Scientist: The target is a DUF7683 domain-containing protein from an unclassified Streptomyces.

Target sequence: MIIYVVTEFDKATEELLSEVQLENPDGTELAQLFNEPLNTFVNSYPIGTKEAEALATRYGLKFDLTKNNYFLDPYSEGA

Starting nanobody, numbered sequentially along the chain: DVQLQASGGGSVQAGGSLRLSCVASQNVYSFDSLGWYRQVPGSQRERVALILNGRPYYAGSVEGRFTISRDNAKNSIYLQMNNLKPEDSAVYYCRASSGGAYWGQGTQVTVSS

The two are predicted to dock like this:
């Protein structure tokens, strides 16, 4: 099982501010949003304006791209 | 005021194993997430493994090789690292989070070929 976490970093300090697990994620939709094949969608992906608008609409997230950097982080659940 | 102390790093040849430990000054059940991150100088910290809501999760690059765990009686988080590769060389940091993040001081892992 794959979970997807949005991580938030302060641009000025580079501190990790928050981690939010996406609820009921659609991995195929997410991979398409980041222009990746699903089977290689395993890295950490920067969230720009386009991605933030889509994620806000689909998952109800709020972004402040002027103050923070955001990444989409897929994780595999361990056995 | 939460304090985390990481230990167990060292030098090992490729294919080897190391076990990292991180002792918290408070009960680790009070945090929403517990994890291990790593950093090579000049780069941003990279996720390695996470316990989120009691379940373990891994970055794809370490899946099947690394195991994160916790021992709530000892307020500790562990990272068992098997089949180590040179690209695993980094300073490893443990992390606990509940609204904000607390970081341990790093422990160096060096994997030589």
């Amino acid at each position: 099982m794959i979970i997807y976490v949005v991580t938030e970093f302060d641009k000025a300090t580079e501190e990790l501010l928050s981690e939010v697990q996406l609820e009921n994620p659609d991995g195929t939709e997410l991979a398409q949003l980041f222009n990746e094949p699903l089977n290689t969608f395993v890295n950490s992906y920067p969230i720009g304006t386009k991605e933030a608008e889509a994620l806000a609409t689909r998952y109800g997230l709020k972004f402040d791209l002027t103050k923070n950097n955001y990444f989409l982080d897929p994780y595999s659940e361990g056995a | 005021d939460v304090q985390l102390q990481a230990s167990g790093g060292g030098s090992v040849q490729a294919g080897g194993s190391l076990r990292l430990s991180c002792v918290a000054s408070q009960n680790v059940y009070s945090f929403d997430s517990l994890g291990w991150y790593r950093q090579v100088p000049g780069s941003q910290r990279e996720r390695v493994a996470l316990i989120l809501n009691g379940r373990p999760y891994y970055a794809g690059s370490v899946e099947g090789r690394f195991t994160i765990s916790r021992d709530n009686a000892k307020n500790s988080i562990y990272l068992q690292m098997n089949n180590l590769k040179p690209e695993d060389s980094a300073v490893y940091y443990c992390r606990a989070s509940s609204g904000g993040a607390y970081w341990g001081q790093g422990t160096q892992v060096t994997v030589s070929s």

Colleague: All the structures and effects on binding here are computational predictions, not measurements.

Scientist: Does G99T, in the binder's CDR3, leave binding unchanged?

Colleague: Yes, predicted binding is essentially unchanged. The starting design has no reliable placement on the target, and the new Thr99 finds no consistent partner there. Threonine adds a hydroxyl and a methyl group, but neither appears to offer an anchor. The starting design remains the running best.

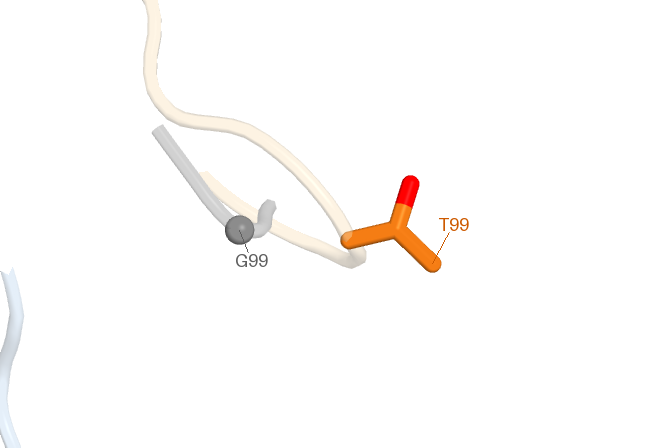
The G99T site has no target residue near enough to draw; close-ups show the old side chain in gray, the new one in orange and target residues in blue. Dashes in these pictures mark polar contacts in a single prediction; the description keeps to bonds found in a majority of the models.

Scientist: Should the R95Y variant, also in CDR3, bind worse than the running best?

Colleague: No, it should bind about the same. The binder's Tyr95 lies against the target's Leu16 and Glu19 and hydrogen-bonds to Glu19, whereas Arg95 has no dependable contacts in the starting model. Those new interactions look reasonable, yet they bring no predicted gain, so Arg95 stays.

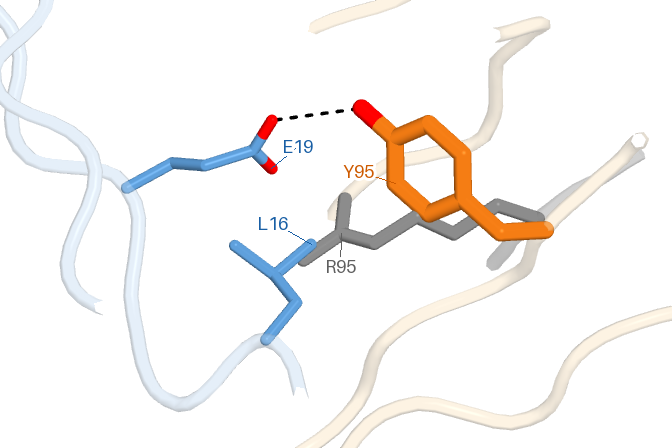
R95Y is shown with the target's Leu16 and Glu19.

Scientist: Is the Y57M variant a stronger binder?

Colleague: Yes, it is predicted to be far stronger. With tyrosine at this CDR2 position, the binder's placement is uncertain. With methionine it settles, and Met57 rests on Ile3 and Tyr75, both on strands of the target. A flexible, nonpolar side chain probably adapts to that hydrophobic patch more easily than a broad, rigid ring. This variant becomes the running best.

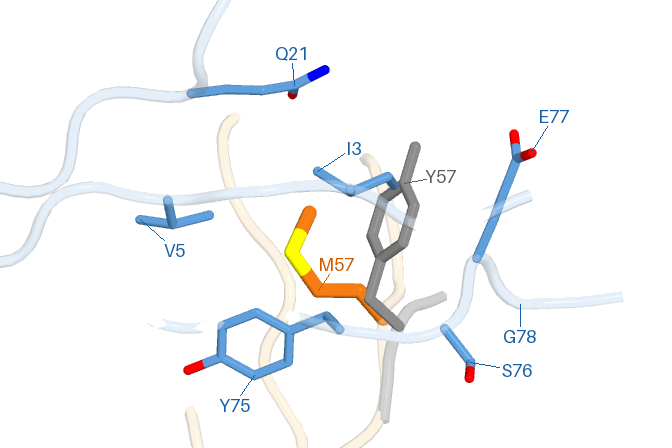
Y57M is shown with target residues including Ile3, Val5 and Tyr75.

Scientist: What happens to binding when the binder carries P56A, next door?

Colleague: Binding probably improves. The binder's Pro56 makes a backbone hydrogen bond with the target's Gly78, while Ala56 only grazes Ser76 and Glu77. The binder's Leu50 also loses its contact with the target's Glu19, so the contacts don't explain the gain. Removing proline's ring may give CDR2 useful backbone freedom. P56A is carried forward.

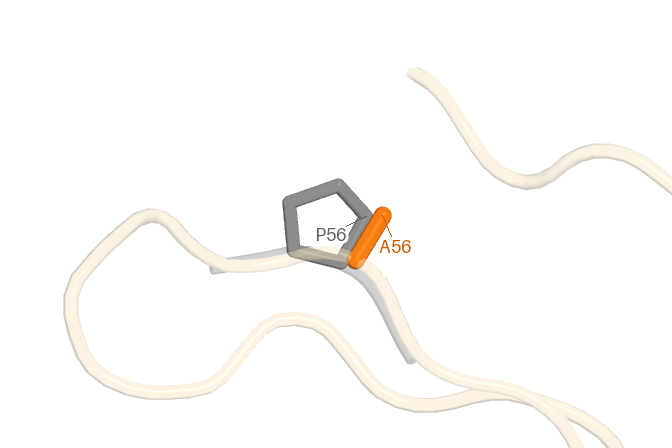
The P56A site is shown, with no target residue close enough to be drawn.

Scientist: What's the binding outcome of Y58I, further along CDR2?

Colleague: No meaningful shift is predicted. The binder's Tyr58 makes a backbone hydrogen bond with the target's Ser76 and leans on Gly78. Ile58 keeps the bond but gives up the Gly78 contact, while the binder's Leu50 meets the target's Glu19 again. Main-chain pairing does not require a particular side chain, which may explain the tolerance. Tyr58 stays.

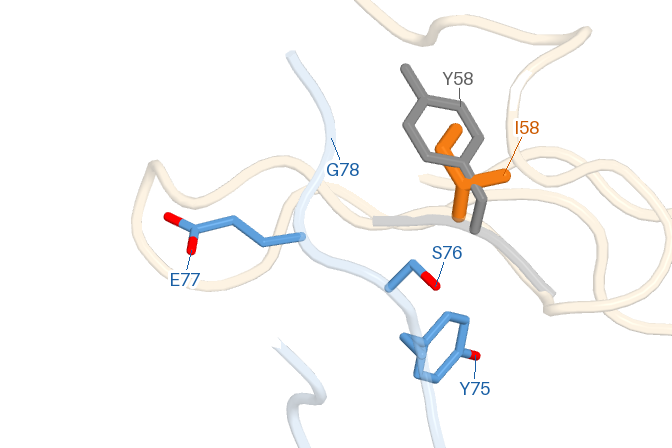
Y58I is shown beside the target's Tyr75, Ser76, Glu77 and Gly78.

Scientist: Does S33H, in CDR1, leave binding unchanged?

Colleague: No, predicted binding drops sharply. The binder's Ser33 hydrogen-bonds to the target's Glu19, and with His33 the binder no longer has a reliable position at all. Histidine can donate a hydrogen bond too, but its ring is much larger and probably cannot fit where the short hydroxyl side chain does. Ser33 is retained.

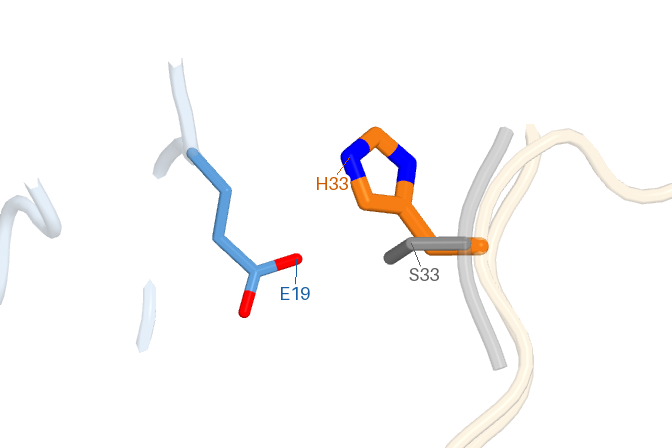
S33H is shown with the target's Glu19.

Scientist: Should the R55L+S97L variant bind the target worse than the running best?

Colleague: No, it should bind better. In CDR2, the binder's Arg55 forms a salt bridge with the target's Glu77, and Leu55 replaces it with packing against Ile3 and Glu77. In CDR3, Ser97 only brushes the target's Leu16, whereas Leu97 lies across Leu16, Leu17 and Ser18. The binder's Leu50 also regains its contact with the target's Glu19.

Both mutations put a nonpolar side chain next to nonpolar target residues, which plausibly outweighs the lost salt bridge. They arrive together, so neither can take the credit alone. Both join the running best.

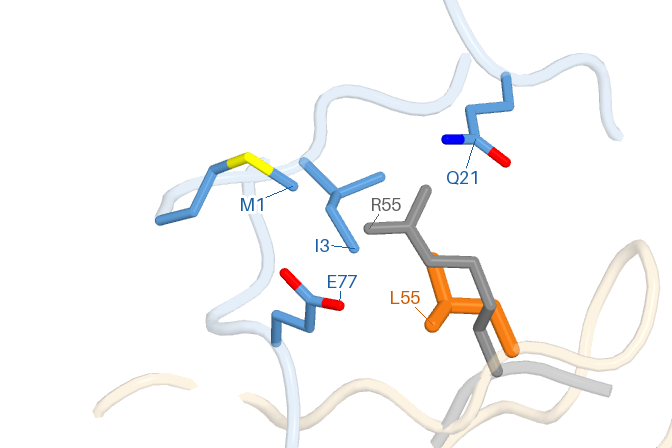
R55L is shown with the target's Met1, Ile3, Gln21 and Glu77.

Scientist: Is the A56K variant a stronger binder?

Colleague: Yes, stronger in the prediction. In the running best, the binder's Ala56 now makes the backbone hydrogen bond with the target's Gly78. Lys56 preserves it and adds packing on Ala79, and the binder's Tyr58 gains a hydrogen bond to the Ala79 backbone. In exchange, the binder's Leu55 leaves the target's Glu77, and framework residue Glu63 loses a hydrogen bond to the target's Ser76. CDR2 may sit better against the target's tail, though the cause is hard to single out. Lys56 is kept.

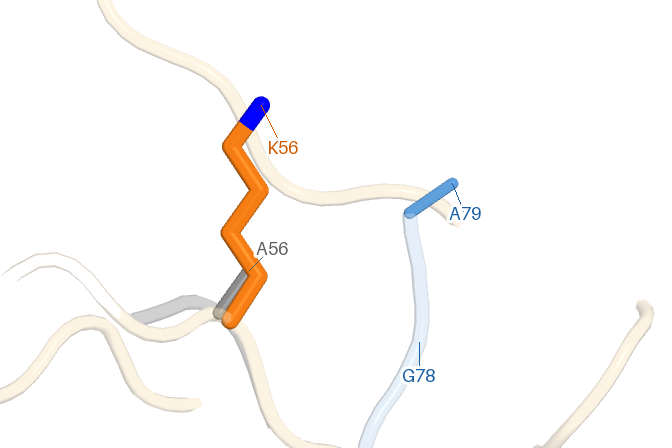
A56K is shown with the target's Gly78 and Ala79.

Scientist: What happens to binding of the target when the binder carries L50F?

Colleague: Binding probably deteriorates a great deal. Leu50, in the binder's CDR2, packs against the target's Glu19 and Tyr75, and with Phe50 the model cannot place the binder with confidence. Both side chains are hydrophobic, so size and shape are the likely problem, with too little room for a ring. Leu50 stays.

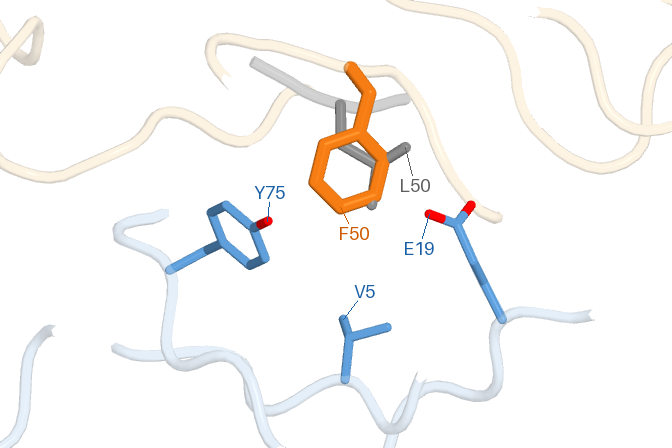
L50F is shown with the target's Val5, Glu19 and Tyr75.

Scientist: What's the binding outcome of M57L?

Colleague: No meaningful shift is expected. The binder's Leu57 covers the target's Ile3 and Tyr75, as Met57 does, and also touches Glu77. This suggests that the patch accepts a medium-sized aliphatic side chain and has no special need for sulfur. With no clear gain, the running best keeps Met57.

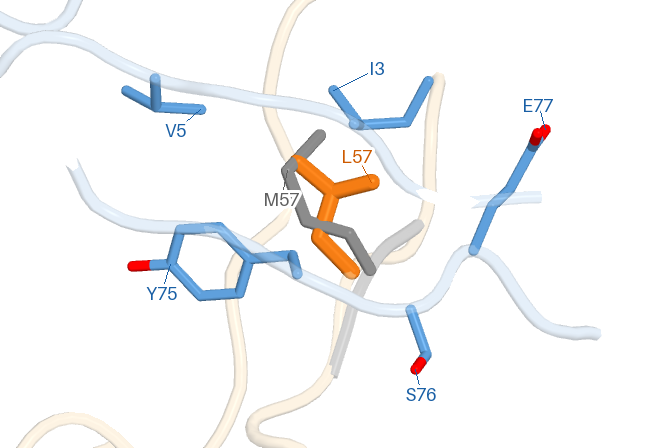
M57L is shown with target residues including Ile3, Tyr75 and Glu77.

Scientist: Does K56S leave binding unchanged?

Colleague: Yes, it is about unchanged in the prediction. The binder's Ser56 holds the backbone hydrogen bond to the target's Gly78 but no longer packs on Ala79. So neither that packing nor lysine's charge seems essential, and they are unlikely to be the whole reason lysine outperforms alanine. A polar side chain may simply suit this spot. Lys56 remains.

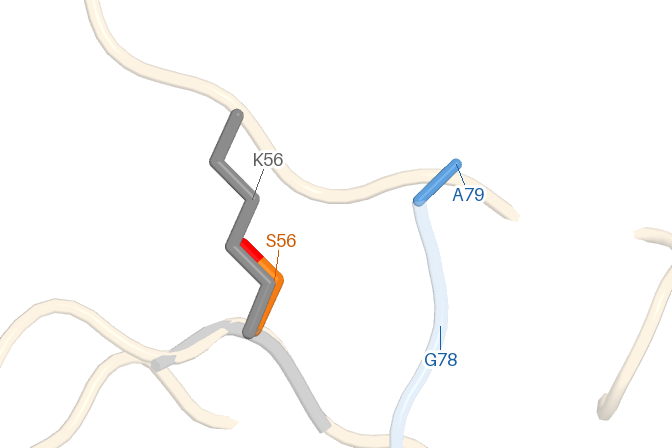
K56S is shown with the target's Gly78 and Ala79.

Scientist: Should the L97W variant bind worse than the running best?

Colleague: Yes, it should bind far worse. The binder's Leu97 currently rests on the target's Leu16 and Ser18, and Trp97 touches both of those as well as Leu17. Nothing in those contacts accounts for the drop. One possibility is that the bulky indole prevents the rest of the binder from seating well. Leu97 stays.

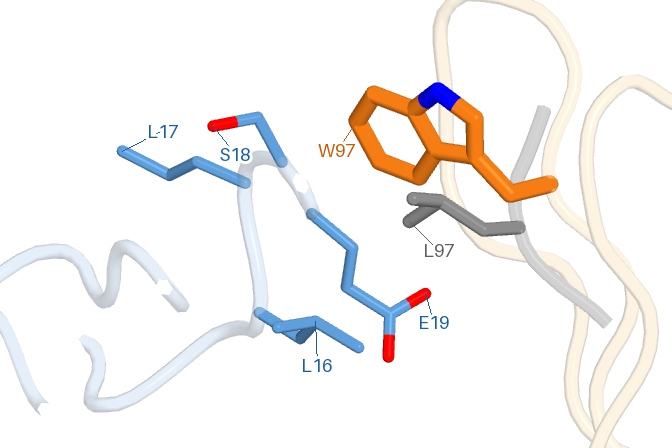
L97W is shown with the target's Leu16, Leu17, Ser18 and Glu19.

Scientist: Is the L52V+Y58F variant, with both mutations in CDR2, a stronger binder?

Colleague: No, it is predicted to be much weaker. The binder's Leu52 packs on the target's Val5 and Glu19, but the shorter Val52 holds no lasting contact. Phe58 keeps the backbone bond to the target's Ser76 and the packing on Gly78, while losing tyrosine's hydrogen bond to the Ala79 backbone. Elsewhere, the binder's Asn53 loses its hydrogen bond to the target's Gln21 and Leu97 comes off Leu16, although Leu55 regains Glu77.

Lost reach at position 52 and the missing hydroxyl at 58 could each contribute, and this variant cannot separate them. Neither mutation is kept.

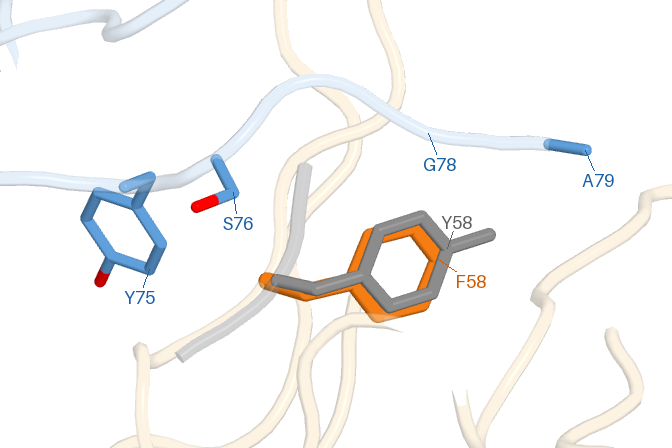
Y58F is shown with the target's Tyr75, Ser76, Gly78 and Ala79.

Scientist: What happens to binding when the binder carries L97N?

Colleague: Binding probably deteriorates. Where the binder's Leu97 sits firmly on the target's Leu16 and Ser18, Asn97 only skims Leu16 and Leu17. Asparagine is close to leucine in size, but its polar amide is probably a poor partner for this leucine-bearing surface. The running best is unchanged.

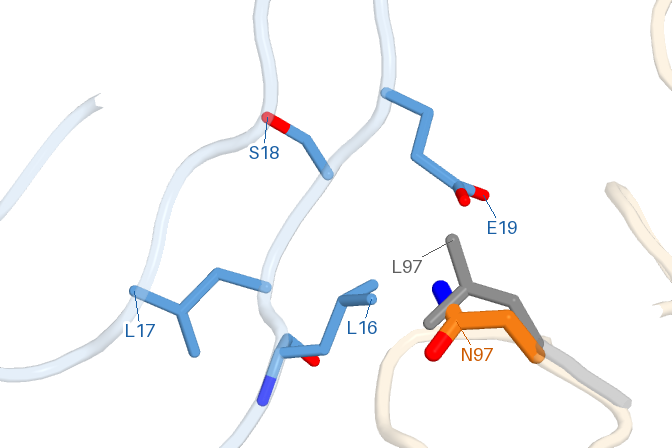
L97N is shown with the target's Leu16, Leu17, Ser18 and Glu19.

Scientist: What's the binding outcome of M57Y, which restores the original residue?

Colleague: A large predicted reduction. The binder's Tyr57 still touches the target's Ile3 and Tyr75, and adds Glu77. However, the binder's Leu50 loses the target's Glu19, and Leu52 loses both Val5 and Glu19. New contacts, from the binder's Gln44 to the target's Phe71 and from its Trp103 to the target's Leu16, do not compensate. The ring seems to fit at the expense of its CDR2 neighbors, which would also explain why methionine and leucine do better here. Met57 stays.

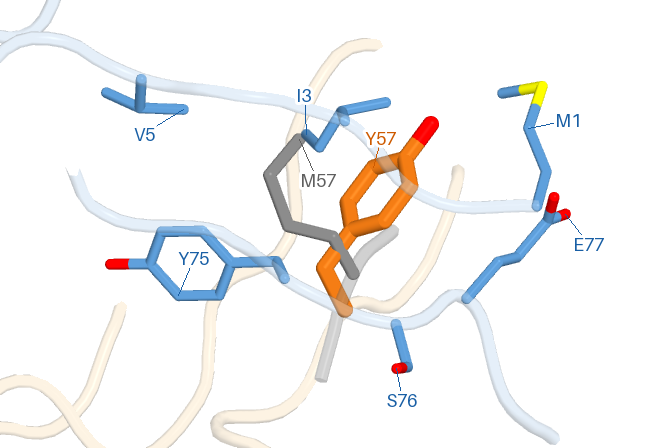
M57Y is shown with target residues including Ile3, Val5, Tyr75 and Glu77.

Scientist: Does L97D leave binding unchanged?

Colleague: No, modelled binding falls steeply. The binder's Asp97 gives up leucine's packing on the target's Leu16 and Ser18, keeping only a glancing contact with Leu17. The binder's Tyr37 and Trp103 now meet Leu16, but Ser33 loses its hydrogen bond to the target's Glu19. The binder's framework Arg47 also loses its salt bridge to the target's Asp73 and its hydrogen bond to the Asn43 backbone.

Aspartate fares worse than the similarly shaped asparagine, so a negative charge near a hydrophobic patch and the acidic Glu19 is a likely extra penalty. Leu97 is retained.

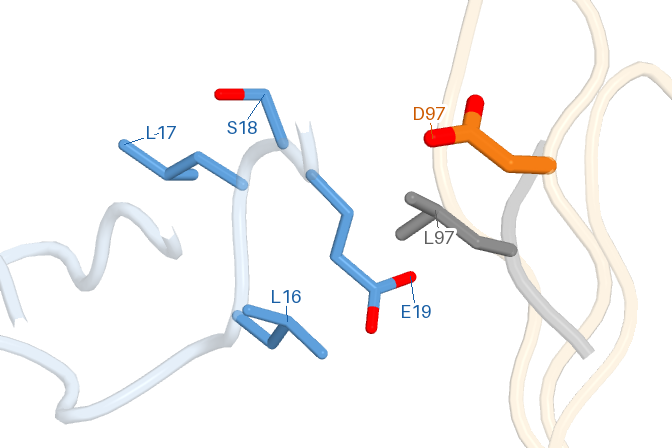
L97D is shown with the target's Leu16, Leu17, Ser18 and Glu19.

Scientist: Should the M57F+R95G variant bind worse than the running best?

Colleague: Yes, it should bind far worse, and the binder shifts on the target. Phe57 spreads beyond Met57's partners, the target's Ile3 and Tyr75, onto Met1, Ser76 and Glu77. In the running best, the binder's Arg95 packs on the target's Leu16 and forms a salt bridge with Glu19, and Gly95 does neither. The binder's Tyr37, Gln44 and Arg45 pick up the target's Leu16, Phe71 and Phe9, respectively. Meanwhile its Arg47 loses the salt bridge to Asp73, its Leu50 leaves Glu19 and its Leu52 leaves Val5.

The ring at 57 echoes M57Y, but removing Arg95 could be costly too, so the blame cannot be assigned. Neither mutation is kept.

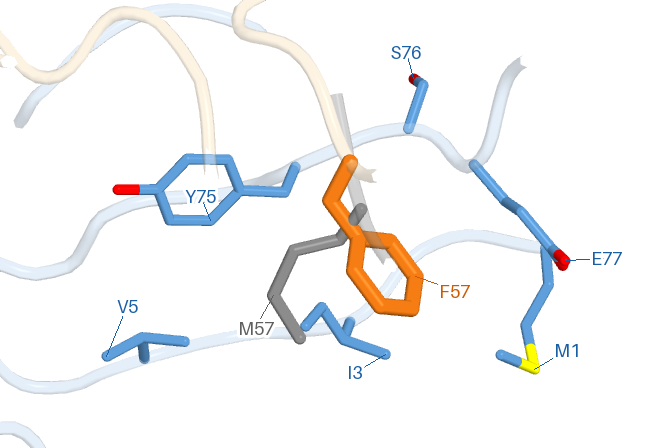
M57F is shown with target residues including Met1, Ile3, Tyr75, Ser76 and Glu77.

Scientist: Is the Y58P variant a stronger binder?

Colleague: No, it is expected to be much weaker. The binder's Pro58 retains a backbone hydrogen bond with the target's Ser76 but loses the packing on Gly78 and the bond to Ala79. The binder's Lys56 also leaves the target's Ala79 and its Glu63 leaves Ser76, while Leu50 gains the target's Val5. Isoleucine is tolerated here in an earlier design, so losing the aromatic ring may not be the whole story. Proline restricts the backbone and lacks an amide hydrogen, which probably disturbs this stretch of CDR2. Tyr58 stays.

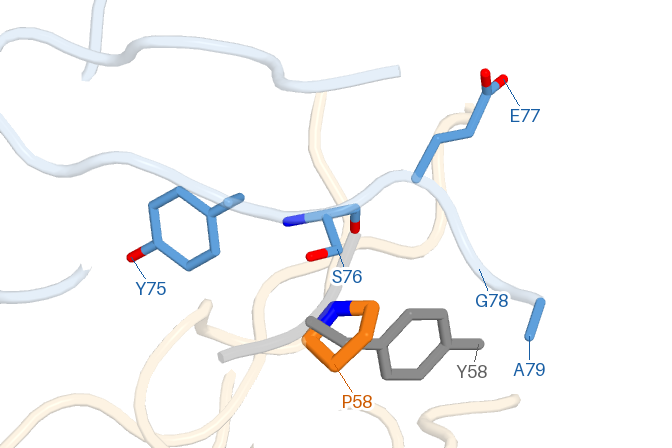
Y58P is shown with the target's Tyr75, Ser76, Glu77, Gly78 and Ala79.

Scientist: Which design comes out best overall?

Colleague: The one carrying R55L+P56K+Y57M+S97L relative to the start. It has a confidently modelled interface and is predicted to bind far better than the starting nanobody.

Final sequence: DVQLQASGGGSVQAGGSLRLSCVASQNVYSFDSLGWYRQVPGSQRERVALILNGLKMYAGSVEGRFTISRDNAKNSIYLQMNNLKPEDSAVYYCRALSGGAYWGQGTQVTVSS

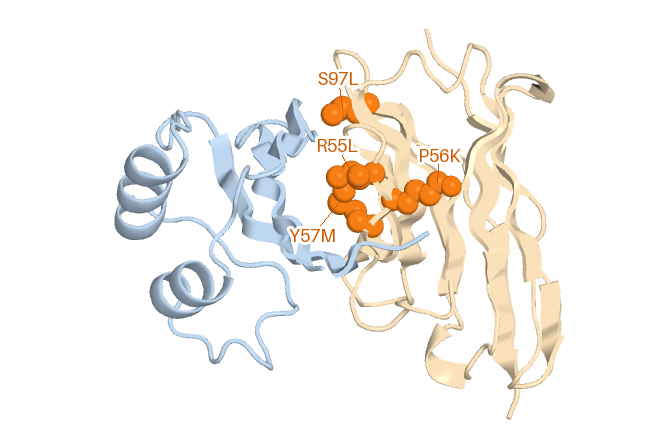
The final complex is shown with the target in pale blue, the binder in pale orange and the side chains that differ from the start as orange spheres.

Scientist: So what does this target want from a binder?

Colleague: The predictions favor medium-sized nonpolar side chains on its hydrophobic patches. That means methionine or leucine at binder position 57 against the target's Ile3 and Tyr75, and leucine at 97 against Leu16 and Ser18. The binder's Leu50, Leu52 and Leu55 complete the packing across the target's Glu19, Tyr75, Val5 and Ile3.

Polar contacts accompany that packing. The target's Glu19 pairs with the binder's small Ser33 and positive Arg95, its Gln21 with Asn53, and its Asp73 with Arg47. Binder positions 56 and 58 make backbone hydrogen bonds to the target's Gly78 and Ser76, with lysine or serine favored at 56 and tyrosine a sound choice at 58.

The predictions argue against bulky rings at binder positions 33, 50, 57 and 97, proline at 56 or 58, and asparagine or especially aspartate at 97. Shortening Leu52 or removing Arg95's side chain also looks risky, though each appears only alongside another mutation. Overall, they favor side chains that fit without displacing their neighbors over ones that simply touch more of the target.